How do you grip a protein surface where greasy side chains sit right beside negative charges? The CobW C-terminal domain of human zinc-regulated GTPase metalloprotein activator 1B poses this problem: valine, leucine and aromatic rings lie among acidic residues that are costly to strip of water.

The target sequence is IVTITFEVPGNAKEEHLNMFIQNLLWEKNVRNKDNHCMEVIRLKGLVSIKDKSQQVIVQGVHELYDLEETPVSWKDDTERTNRLVLLGRNLDKDILKQLFIATV

The starting design, an 81-residue minibinder, is NPYYERRARLVARIVRRERGVTLVEVAYEVVDGTAIFTATVRVDGRPVEKKFRAPAREASATGVYRASTPNNPALRRVTVQ

Predicted complex (target, then binder):
Amino acid sequence: IVTITFEVPGNAKEEHLNMFIQNLLWEKNVRNKDNHCMEVIRLKGLVSIKDKSQQVIVQGVHELYDLEETPVSWKDDTERTNRLVLLGRNLDKDILKQLFIATV
Amino acid sequence: NPYYERRARLVARIVRRERGVTLVEVAYEVVDGTAIFTATVRVDGRPVEKKFRAPAREASATGVYRASTPNNPALRRVTVQ
Repeated sequence: IVTITFEVPGNAKEEHLNMFIQNLLWEKNVRNKDNHCMEVIRLKGLVSIKDKSQQVIVQGVHELYDLEETPVSWKDDTERTNRLVLLGRNLDKDILKQLFIATV
Repeated sequence: NPYYERRARLVARIVRRERGVTLVEVAYEVVDGTAIFTATVRVDGRPVEKKFRAPAREASATGVYRASTPNNPALRRVTVQ
């Protein structure tokens, strides 16, 4: 079991973000370089969703997940940065980061 | 259906880990192929909802599981009309 963390600047498209999470947690079709399925046990994130001014919390536990807008707004004059923390087995940080970048 | 019962219990465990939170119930409903689990909790006496998404196992399903005791919540099934 490993924990990985990465940051990606930009604003995620909500539909693409949902697909990213569902592929990881529901479809289980995301594989590492050894062709082993990445098993995500916990997912946490602070993300910026396109066209939303509020910070959004991502929480995932096994197949359950939620996106919740918080009362905290992103600052107007700074670049928004998404931060994700994943706990699981067979995780590949670089692959997961690139898949998340594709949602931006 | 034991799938939804297990997921409702997991939702209950997740929300009870937060400080100052008392679980009232976990309801579920299938909407457009997604099971939506809604935990109703009390925070400082006010009701608050927390929602979680999971894969649906059926085209439609609903149910409600209520806390059996306020101080030691074991989520128990109650008959829902």

All structures and outcomes here come from computational prediction, and real binding may differ.

At the start, binder L10, V11 and I14 on the first helix, together with F37, cover a hydrophobic patch formed by target V61 and L64. On the binder's third strand, R53 makes a backbone hydrogen bond with target Y65, and P55 rests against target W26 and E63. Salt bridges join binder R7 and R57 to target E63, and binder K50 to target E68. This design is the current lead until a variant beats it.

What does R53L/P55F do? It is predicted to diminish binding sharply, and the binder can no longer be placed reliably. Leucine cannot make the side-chain hydrogen bonds that R53 offers target N18 and Y65, while phenylalanine adds bulk near target W26. Either could contribute.

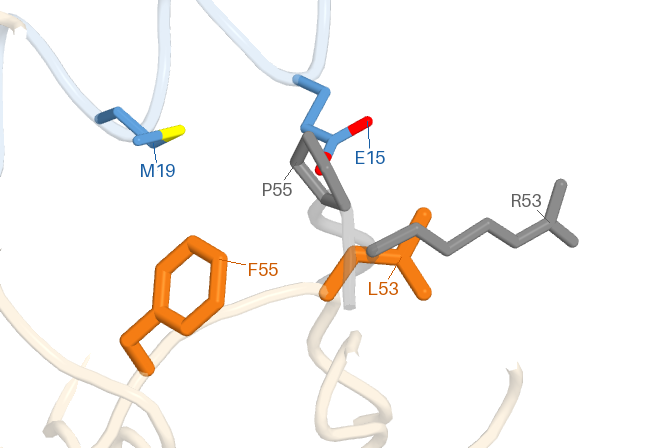
R53L/P55F near target E15 and M19, with the previous binder overlaid on the new pose; old side chains are gray, new ones orange and target residues blue. The close-ups each come from a single predicted structure, whose polar contacts are dashed; a bond that most other predictions lack is treated as absent in the text.

How does V11W/P55Y fare? It is computed to be strongly unfavorable. Large rings replace compact residues against target L64 and W26. Crowding is plausible, but there is no trustworthy pose to check.

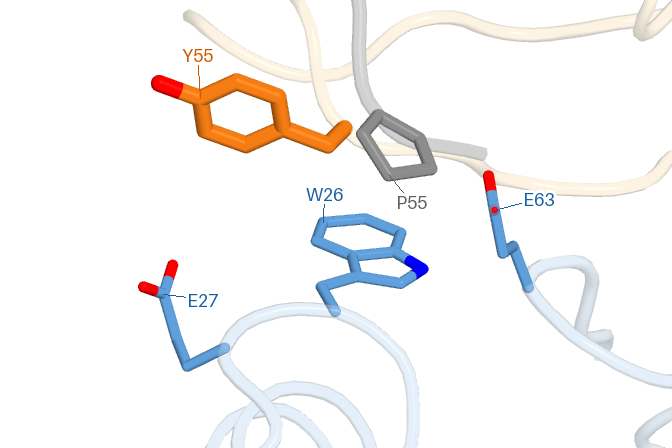
P55Y with target W26, E27 and E63.

What about R17W/F37W/A54W? Predicted binding is greatly diminished, with no dependable pose. In the current lead, binder R17 sits near the like charge of target R42, while F37 and, more loosely, A54 meet target L64. Tryptophans may overfill that space.

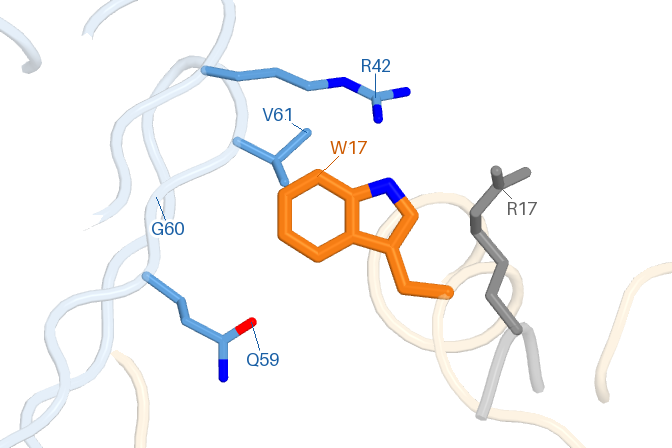
R17W with target R42, Q59, G60 and V61.

Does K50H/P55Y shift anything? Predicted binding stays about level. Histidine loses the salt bridge to target E68, and tyrosine keeps contact with W26 but not E63. Some hydrophobic packing goes too, perhaps offset by binder R53 reaching target D66 and L67. Tyrosine can evidently fit here, which casts suspicion on V11W in the earlier pair.

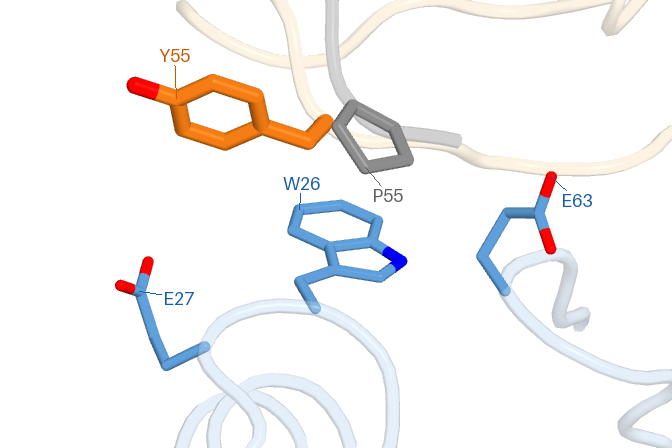
P55Y beside target W26, E27 and E63.

What comes of R7Q/K50R? This variant is predicted to boost binding and becomes the current lead. Glutamine gives up the salt bridge to target E63, but R50 pairs with both target D66 and E68, where lysine reached only E68. Arginine's broad charged group may suit these neighboring acids, though neither mutation is tested alone.

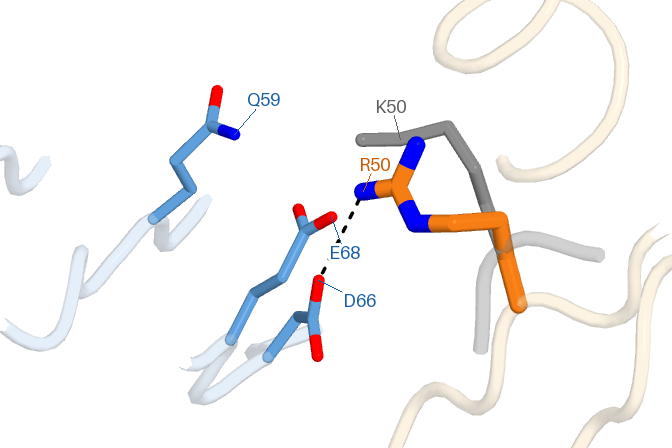
K50R with target Q59, D66 and E68.

And L10A/R50Y/P55R? The combination is computed to be highly unfavorable, leaving the binder's placement uncertain. It removes both the leucine covering target V61 and L64 and the charge facing D66 and E68, so the effect of R55 cannot be separated.

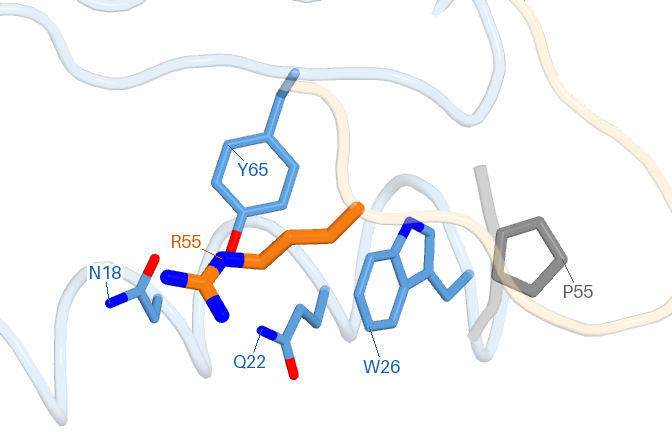
P55R near target N18, Q22, W26 and Y65, with the previous binder overlaid on the new pose.

Where does R50Y/R53L land? It is computed to be roughly neutral. Tyrosine only grazes target E68, and leucine drops the hydrogen bond to target N18. However, L53 preserves the packing against target W26 and Y65 and the backbone bond, which needs no particular side chain. Why the lost salt bridges cost so little is unclear.

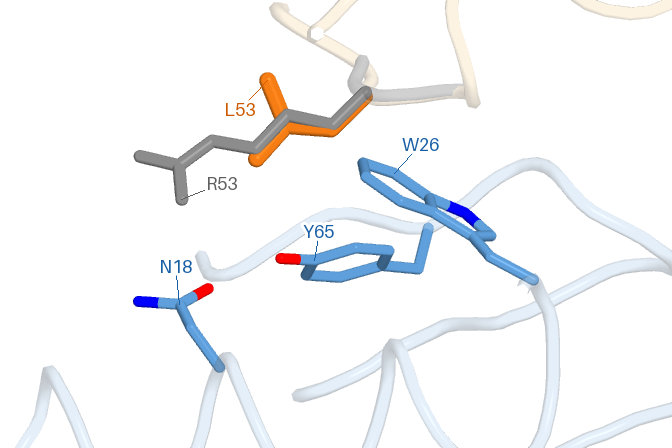
R53L with target N18, W26 and Y65.

What is the effect of V11W/A54V/P55R? It is predicted to diminish binding, despite new contacts. W11 hydrogen-bonds to target D66, V54 settles against target L64, and R55 pairs with target E27 and E63. Meanwhile, binder L10 loses target V61 and L64, suggesting that added bulk lifts it off the patch.

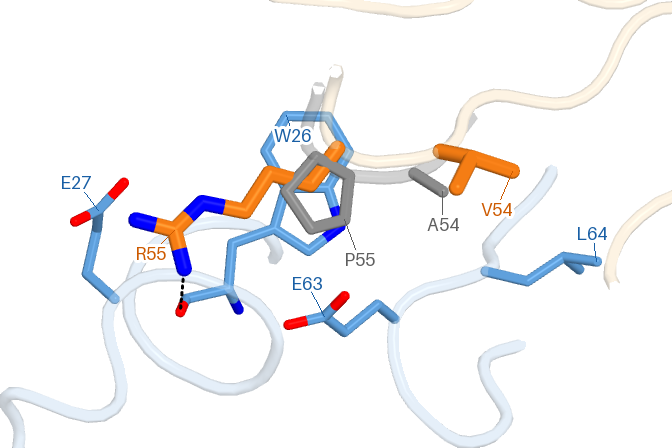
P55R and A54V with target W26, E27, E63 and L64.

How does T34E/K51A/P55F compare? Computed binding hardly changes. E34 and F55 lean on target W26 as their predecessors do, and position 51 still just brushes target D66. Binder F52 shifts from target D66 to L64, possibly balancing lost salt bridges to target E63 and E68.

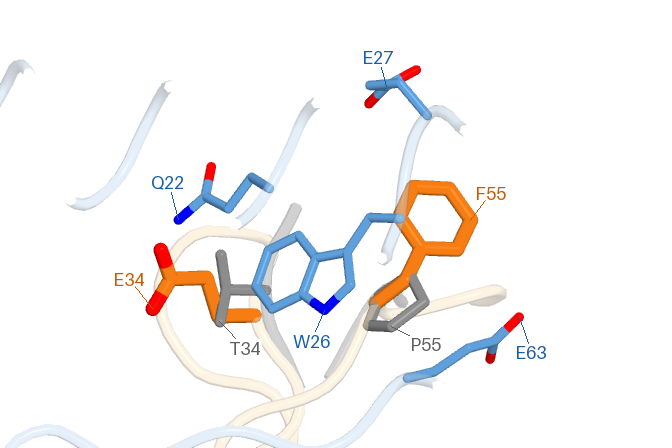
P55F and T34E with target Q22, W26, E27 and E63.

What happens with L10W/R17Y/T34W? The result is computed to be unfavorable. W10 keeps target V61 but trades L64 for H62, Y17 finds no lasting partner, and W34 contacts target W26 as threonine does. Binder R50 also loses its salt bridges, so the rings may disturb the wider fit.

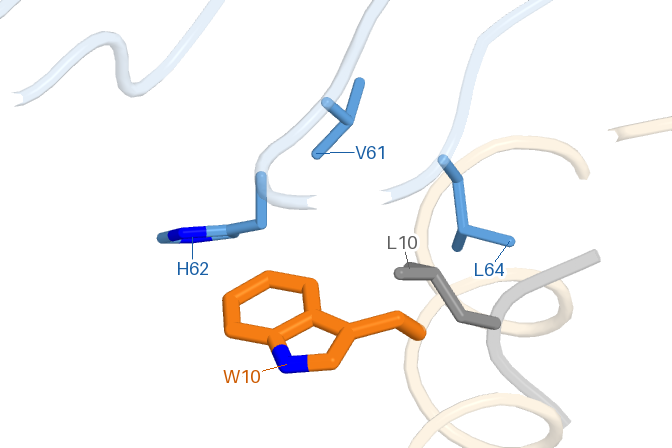
L10W with target V61, H62 and L64.

How about R17E/P55R/T69S? It is predicted to boost binding and takes over as the current lead. R55 lies against target W26, as proline did, and adds a salt bridge to E27. Arginine suits such a spot, with a flat group for the ring and a charge for the acid. E17 makes no stable contact but removes a likely repulsion from target R42, while position 69 remains unengaged. The credit cannot be divided among these mutations.

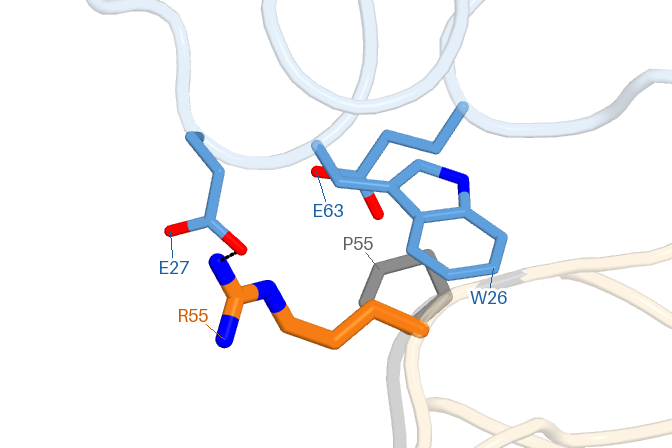
P55R with target W26, E27 and E63.

Does L10R/A59P make a difference? Predicted binding is essentially unchanged. Arginine touches target H62 and L64 just as leucine does in the current lead, presumably through its hydrocarbon stem. Binder position 59, in a loop, has no consistent target contact either way.

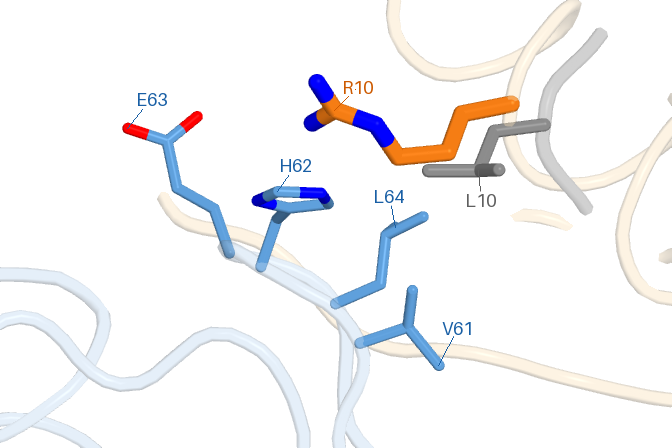
L10R with target V61, H62, E63 and L64.

What follows from A54W/R55F/R57L? It is predicted to diminish binding severely, and no reliable pose emerges. The arginines paired with target E27 and E63 are both gone, and tryptophan may be too large for position 54.

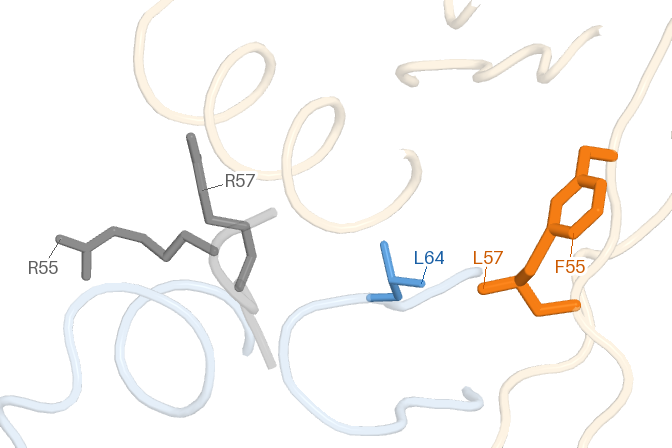
R55F and R57L near target L64, with the previous binder overlaid on the new pose.

How does V11A/R16A turn out? It is computed to be favorable and becomes the current lead. A11 has less contact with target L64 than valine did, and position 16 has no steady partner before or after. Yet binder L10 regains target V61, and Q7 hydrogen-bonds to target E63. A smaller residue at 11 may let the helix seat better, although R16A could also contribute.

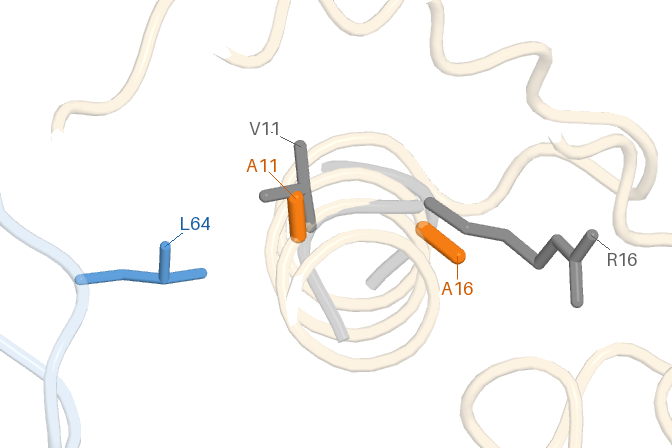
V11A/R16A with target L64.

What does L10R/I14L bring? It is predicted to diminish binding. L14 keeps isoleucine's contact with target V61, but this time R10 loses target L64 while holding V61 and H62. Binder Q7 also loses its bond to target E63. These losses may outweigh the gains, which include a salt bridge from binder E17 to target R42.

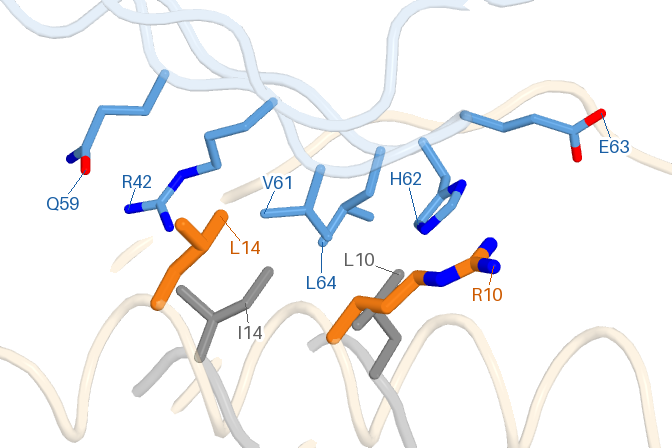
L10R/I14L with target R42, Q59, V61, H62, E63 and L64.

The best design overall carries R7Q/V11A/R16A/R17E/K50R/P55R/T69S. Its predicted binding is far better than the starting design's, with moderate confidence in the modelled interface.

Its sequence is NPYYERQARLAARIVAEERGVTLVEVAYEVVDGTAIFTATVRVDGRPVERKFRARAREASATGVYRASSPNNPALRRVTVQ

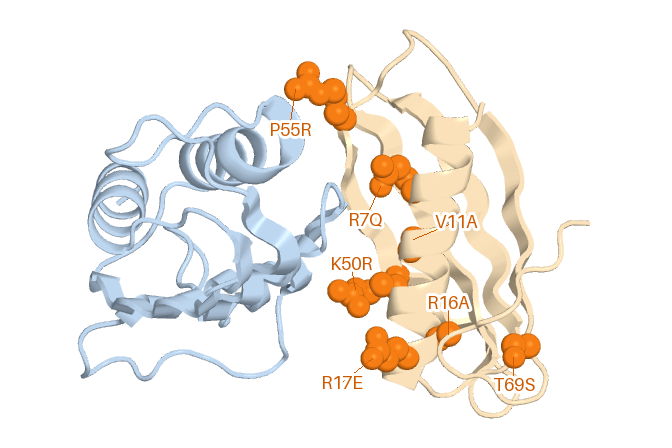
The final complex, with the target pale blue, the binder pale orange and the mutated side chains as orange spheres.

So what does this target want? The predictions favor hydrophobic cover for target V61 and L64, supplied by binder L10, I14, F37 and F52, with a small neighbor at 11. Binder position 53 pairs its backbone with target Y65 and can do so as arginine or leucine. Around this core, the favored design places arginines at 55, for target W26 and E27, and at 57, for target E63, which also hydrogen-bonds to binder Q7. Arginine at 50 can reach target D66 and E68 but appears less essential.

The predictions argue against tryptophan at binder positions 10, 11 or 54, against pulling position 10 away from target L64, and against removing the charges at 55 and 57 together. Because the mutations come in groups, each of these warnings remains an inference.